Shaping a minibinder against a bacterial DUF1330 protein

How does a small protein grip a surface that is both greasy and charged? This site on a bacterial DUF1330 domain-containing protein sets alanines, valines and a phenylalanine among acidic side chains, with arginines on nearby strands. Covering nonpolar groups is generally favorable, but taking water from a charge is costly unless a partner replaces it.

The target sequence: MATRMYNGRAGVAWRRGRERIGMAGYMLIDTDIFDQDVFAEFAVKIVEVMEAHGGRFLVRGGTTEVMDGDWVPHRIVIMEFESFEVARGFVNSPEYAALQDLRERCMHARTMIVDGV

The starting minibinder: NFFNDNFPDFTIAVMQEYMLRKMRRERKAAGGGGKPTPEEEALEKALQERLAQMSPEDQERYRKVVAKL

A model of the two together, with the target as the first chain:
């Protein structure tokens, strides 16, 4: 999928069922929550920041079942953005950075952004 | 969906309260006046039902967290 090329043709980024067709960008997060009260505060505040960047949750702590491999996920979150660049902008935004103290006081997280198809 | 069941009950209640506050602010900013929308009324009802079913310990946790919002 990373080898697929759409750069020279449509130029239309994918959106949540409305105006665009193209490659979305995703943020994948594996969170190990150790303070549920602080997490409750983070969980509501992150929504405004994500939505301000056009994001939406596709997965937000749903049941996981490990089918293969030696990894041990905890709570999985997947956010969708209209492009990889928008996802990168969200992760590097001042608004996201402003929530770092809350995140660090309630969770250990492994985070990545990934280009979609 | 913002309010999936993949959280503890008190966390979902916090999220519901936060969303109610957001909806009220957005309605007022849009000039809609003081009358709740059907979505606000449904969420308020859902929150009250959830609070009524929570343990006293979880209700106290809820109160402490929403006070910080």
């Amino acid at each position: 999928m990373a080898t697929r090329m759409y750069n020279g043709r449509a130029g239309v980024a994918w959106r949540r069922g409305r105006e665009r067709i193209g490659m979305a960008g995703y943020m994948l997060i594996d969170t190990d929550i150790f303070d549920q009260d602080v997490f409750a505060e983070f969980a509501v505040k992150i929504v405004e920041v994500m939505e301000a960047h056009g994001g939406r949750f596709l997965v937000r702590g749903g049941t996981t079942e490990v089918m293969d491999g030696d990894w041990v996920p905890h709570r999985i979150v997947i956010m969708e953005f209209e492009s990889f660049e928008v996802a990168r902008g969200f992760v590097n935004s001042p608004e996201y950075a402003a929530l770092q103290d809350l995140r660090e006081r309630c969770m250990h997280a492994r985070t990545m952004i990934v280009d979609g198809v | 969906n913002f309010f999936n069941d993949n959280f503890p009950d008190f966390t979902i209640a916090v999220m519901q309260e936060y969303m109610l506050r957001k909806m009220r602010r957005e309605r007022k900013a849009a000039g809609g006046g003081g009358k709740p929308t059907p979505e606000e009324e449904a969420l308020e009802k859902a929150l009250q039902e959830r609070l009524a079913q929570m343990s006293p310990e979880d209700q106290e946790r809820y109160r402490k967290v929403v006070a910080k919002l």

Every structure and binding outcome here is computed, not measured. Each step mutates the working design, the best so far, and is judged against it. Mutations are always in the binder, and target residues are labelled as such.

Q: Up, down, or flat: predicted binding after N4S/L69A?

A: Far down. Beforehand, N4 grazes target R60 and the terminal L69 rests on target V44. Afterwards, the binder cannot be placed reliably. Alanine may be too short to cover that valine, though either mutation could be responsible.

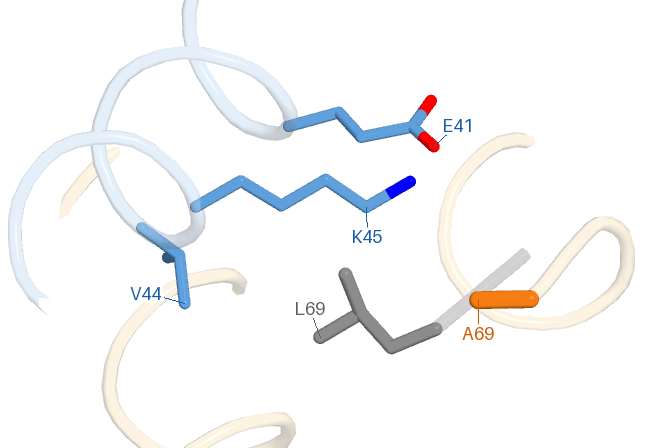
L69A beside target E41, V44 and K45, with the old side chain gray, the new one orange and target residues blue. Each close-up shows one of several predicted models, with close polar atoms joined by dashes; the discussion ignores those that don't recur across predictions.

Q: Would the A52K variant be a stronger or a weaker candidate for binding?

A: Neither; it is predicted to be about equivalent. Position 52, in helix 2, has no lasting target contact as alanine or lysine. The working design is unchanged.

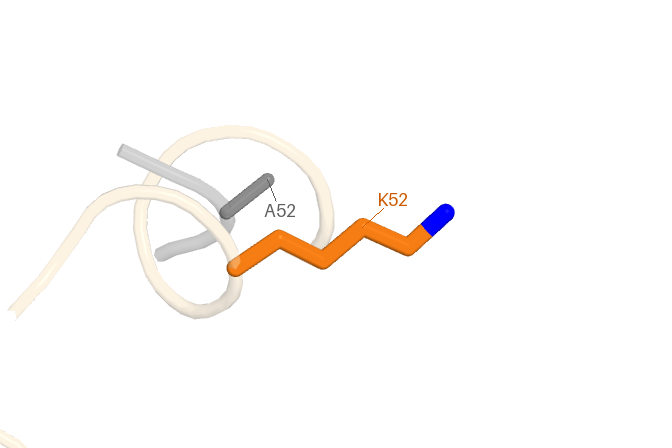
A52K, with no target residue close enough to draw.

Q: Is L69V a neutral change as far as binding goes?

A: Yes, in the prediction, so leucine stays. Valine still covers target V44 and adds target E41, while N6 moves its hydrogen bond from the backbone of target R60 to that of G61. A shorter hydrophobic side chain apparently suffices.

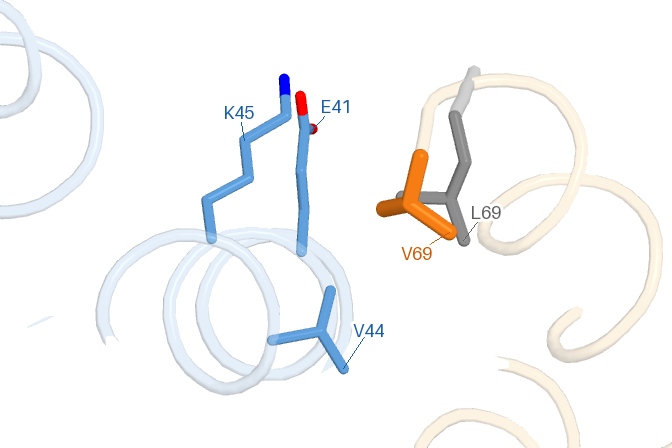
L69V with target E41, V44 and K45.

Q: Does modelled binding go up, go down or stay flat after F7L/V65I?

A: Up, and both mutations are kept. Loop residue 7 keeps target F39 but releases R60 and R75; in helix 3, residue 65 keeps target D37 and A40 but releases E41. P8, T11 and Y18 gain contacts with target Q36, F39 and V47 respectively, while N6 loses its bond to target R60. Leucine may let the binder settle closer, but the credit cannot be divided.

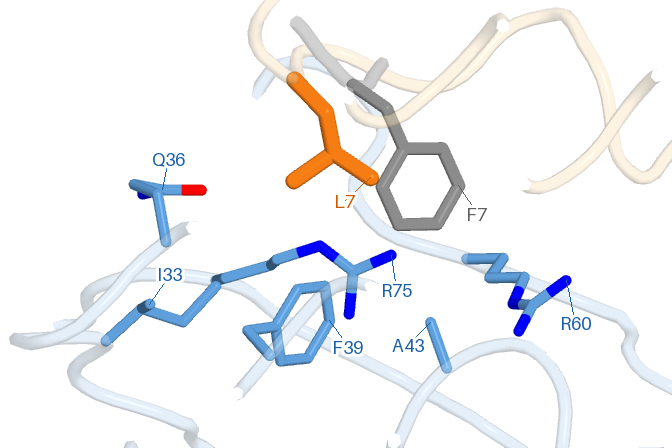
F7L among target residues including F39, R60 and R75.

Q: Would N6F/M15L make a stronger or a weaker candidate?

A: Weaker, by prediction. N6 at this point hydrogen-bonds to the backbone of target G61, which phenylalanine's ring can only brush. In helix 1, L15 touches target A43 as well as V44, but V14 leaves target A40 and R25 loses its salt bridge to target E48. The lost polar pairings may outweigh the added packing.

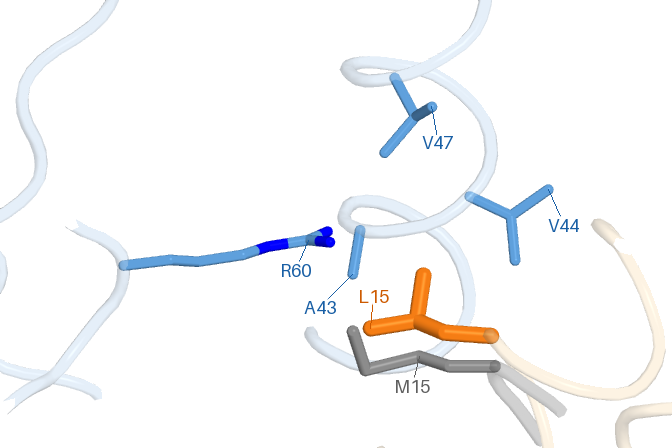
M15L near target A43, V44, V47 and R60.

Q: Is R61V/K68H neutral for binding?

A: No, it is predicted to be severely detrimental, and no trustworthy complex emerges. In helix 3, R61 forms a salt bridge with target D37, while K68 only skims target E41. Valine cannot pair with an acid, which makes it the likelier culprit, though neither mutation is tested alone.

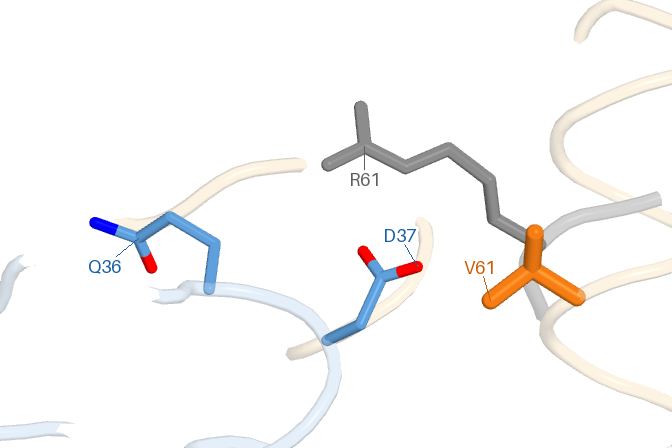
R61V beside target Q36 and D37.

Q: Up, down, or flat: computed binding after T11L/V14W?

A: Sharply down, with no dependable docking. In the working design, both helix 1 residues lie against target A40, and T11 also meets target F39. An alanine lets helices approach closely, so larger side chains probably lack room.

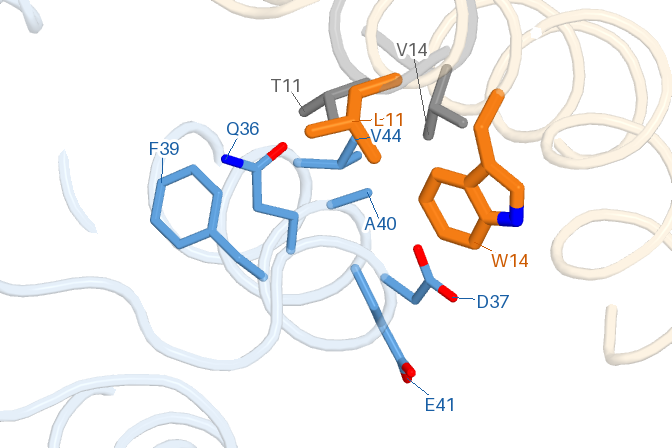
T11L/V14W facing target residues including F39, A40 and V44.

Q: Would the A46E/Y62R variant bind more strongly or more weakly?

A: More strongly, the prediction says, and both join the working design. Neither position, in helices 2 and 3 respectively, steadily touches the target before or after. Elsewhere, M15 gains target A43, L69 gains target E41 and Y18 loses target V47. These contacts offer no clear explanation.

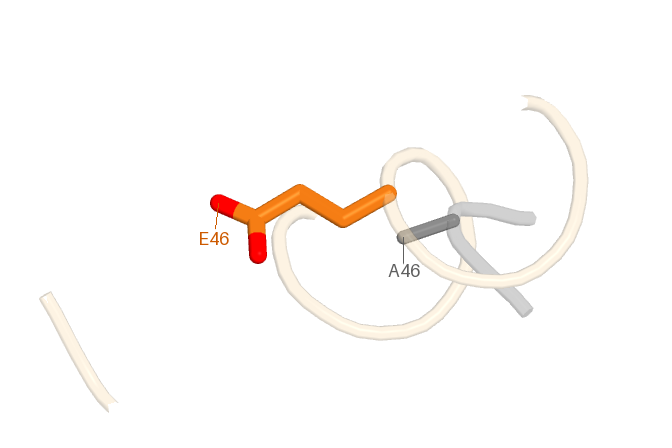
A46E, with no target residue within drawing range.

Q: Is M15F a neutral change?

A: No, expected binding falls. Methionine lies against target A43 and V44; phenylalanine trades A43 for V47, and binder F3 picks up target R60. A flexible chain may follow this patch better than a rigid ring.

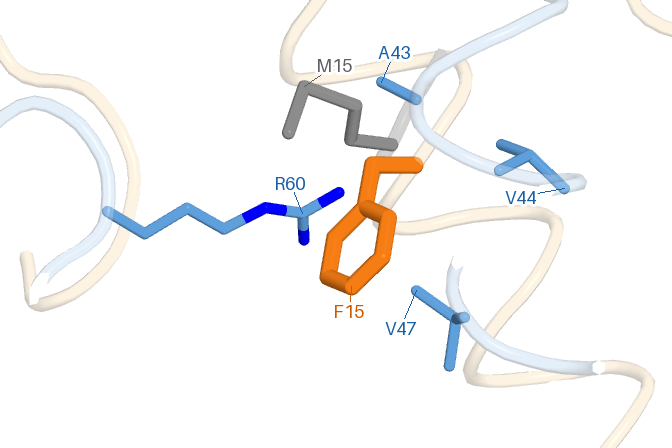
M15F with target A43, V44, V47 and R60.

Q: After T11V, is predicted binding up, down, or flat?

A: Up, and valine is carried forward. It keeps threonine's contacts with target F39 and A40 and adds Q36, while Y18 regains target V47. Swapping a hydroxyl for a methyl preserves size and branching, and probably suits these nonpolar neighbors without crowding them.

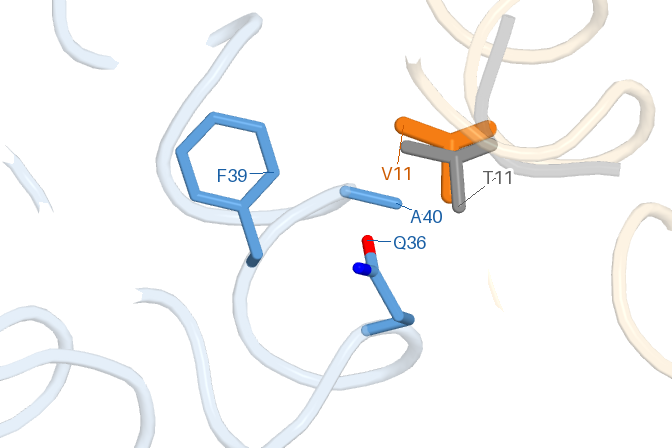
T11V against target Q36, F39 and A40.

Q: Would P8E/F10Y give a stronger or a weaker candidate?

A: Neither; it is modelled as roughly equivalent and is set aside. Loop residue 8 stays on target Q36 and adds a backbone hydrogen bond to it. In helix 1, residue 10 leaves target Q36 but now hydrogen-bonds to target D37. K68 gains a salt bridge to target E41 as D5 loses one to target R75, so gains and losses may cancel.

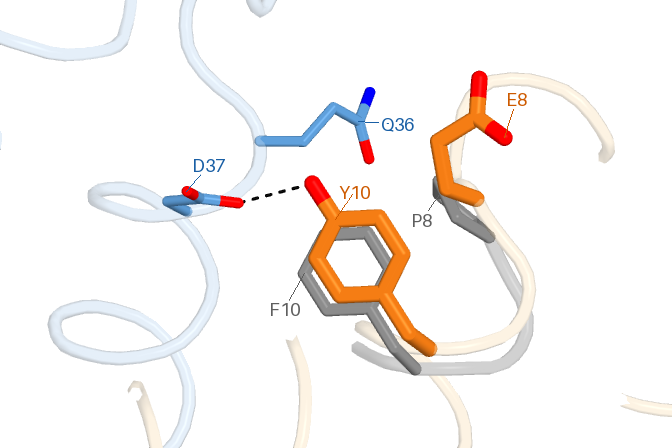
P8E/F10Y beside target Q36 and D37.

Q: Is L7Y neutral as far as binding goes?

A: No, it is computed to be detrimental. Tyrosine keeps leucine's partners, target F39 and R75, and also reaches I33 and G61. N4 and N6 gain hydrogen bonds to the target backbone, yet D5 loses its salt bridge to target R75. Accommodating a large ring and its hydroxyl may cost more than the new contacts repay.

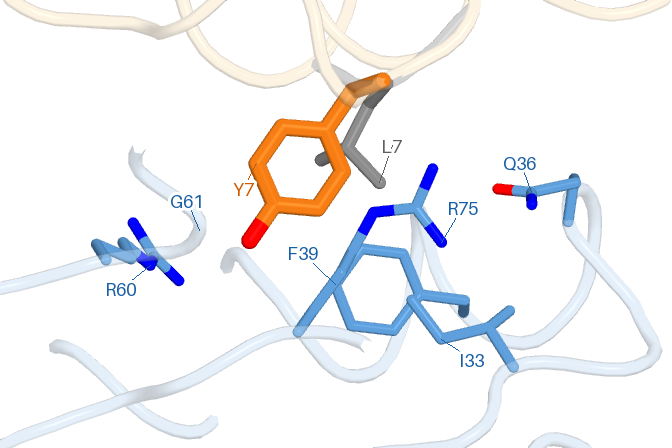
L7Y among target residues including I33, F39, G61 and R75.

Q: Up, down, or flat: expected binding after K22Q?

A: Down. K22, in helix 1, forms a salt bridge with target E51, whereas neutral glutamine finds no regular partner. The binder shifts and R25 parts from target E48, although K68 pairs with target E41. The positive charge likely anchors this end of the helix.

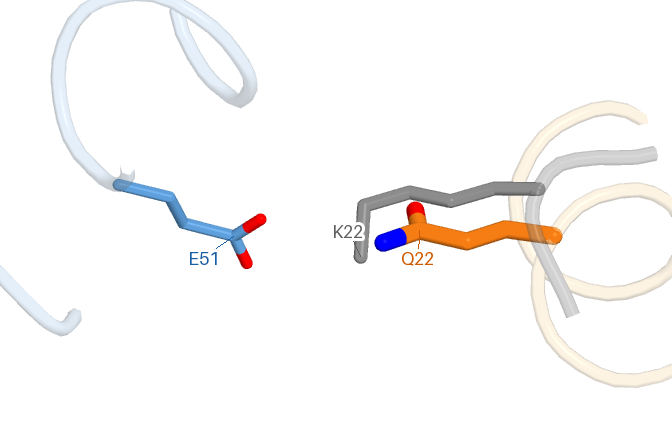
K22Q near target E51.

Q: Would the P8K variant be a stronger or a weaker candidate?

A: Weaker, as modelled. Lysine keeps proline's contact with target Q36 and adds a backbone hydrogen bond, and K22 gains target V47, so contacts do not explain the drop. Lost rigidity is an incomplete answer, since glutamate is tolerated here alongside F10Y; charge may matter.

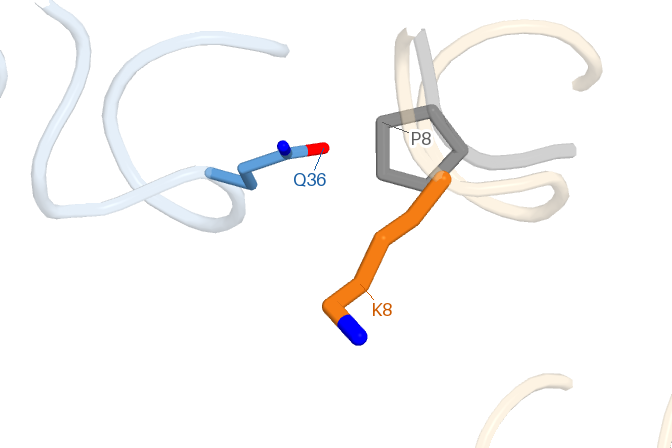
P8K beside target Q36.

Q: Is N1Q/M19E a neutral change?

A: No, it is predicted to be beneficial, and both are kept. Neither the first residue nor position 19 in helix 1 holds a target contact, before or after. The binder repositions: K22 presses against target E51, K68 pairs with target E41, and L69 reaches target K45. Meanwhile V14 leaves target A40, and Y18 loses target V47 and its hydrogen bond to target E48. The benefit appears indirect.

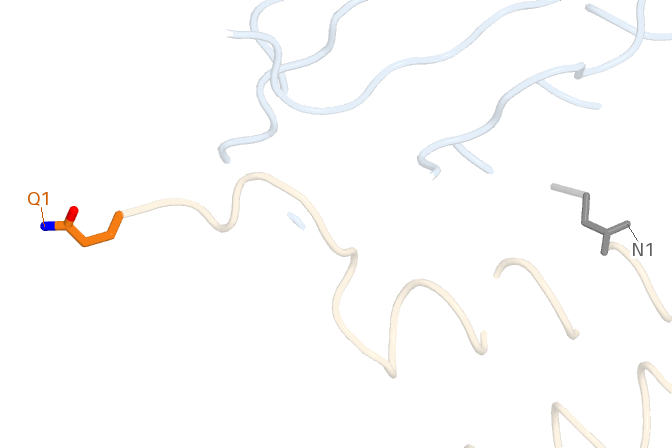
N1Q, with the old binder overlaid on the new pose and no target residue near enough to draw.

Q: Up, down, or flat: modelled binding after D5F/V11F?

A: Steeply down, leaving no credible placement. Beforehand, D5 in the loop just brushes target G61, while V11 nestles against target Q36, F39 and A40. Crowding at position 11 would fit the T11L/V14W result too, though both steps include a second mutation.

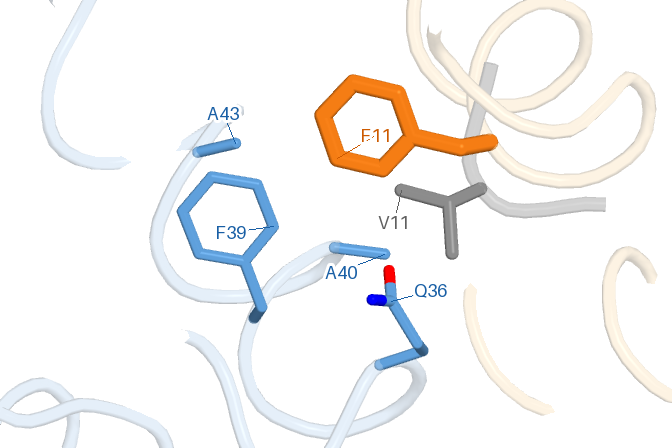
V11F against target Q36, F39, A40 and A43.

The best design overall carries N1Q/F7L/T11V/M19E/A46E/Y62R/V65I. It has a confidently modelled interface and is predicted to bind far better than the start.

Its sequence: QFFNDNLPDFVIAVMQEYELRKMRRERKAAGGGGKPTPEEEALEKELQERLAQMSPEDQERRRKIVAKL

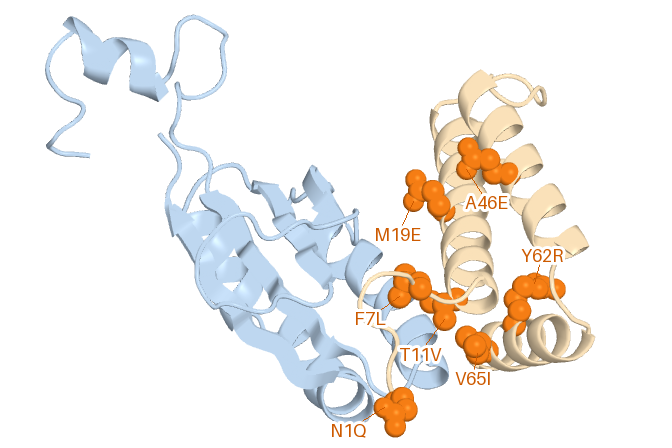
The final complex, with the target pale blue, the binder pale orange and side chains that differ from the start as orange spheres.

So what does this target want? The predictions favor a nonpolar center of modest size: leucine at binder position 7 against target F39, valine at 11 over target F39 and A40, and methionine at 15 beside target A43. P8, F10, Y18, I65 and a leucine or valine at 69 extend the packing along the target helix. Around them, positive K22, R25, R61 and K68 meet target E51, E48, D37 and E41 respectively.

The predictions disfavor tyrosine at 7, lysine at 8, phenylalanine at 15 and losing the charge at 22. Less certainly, because the mutations come in pairs, they also warn against bulk at 11 and 14, removing the arginine at 61, and trimming 69 to alanine.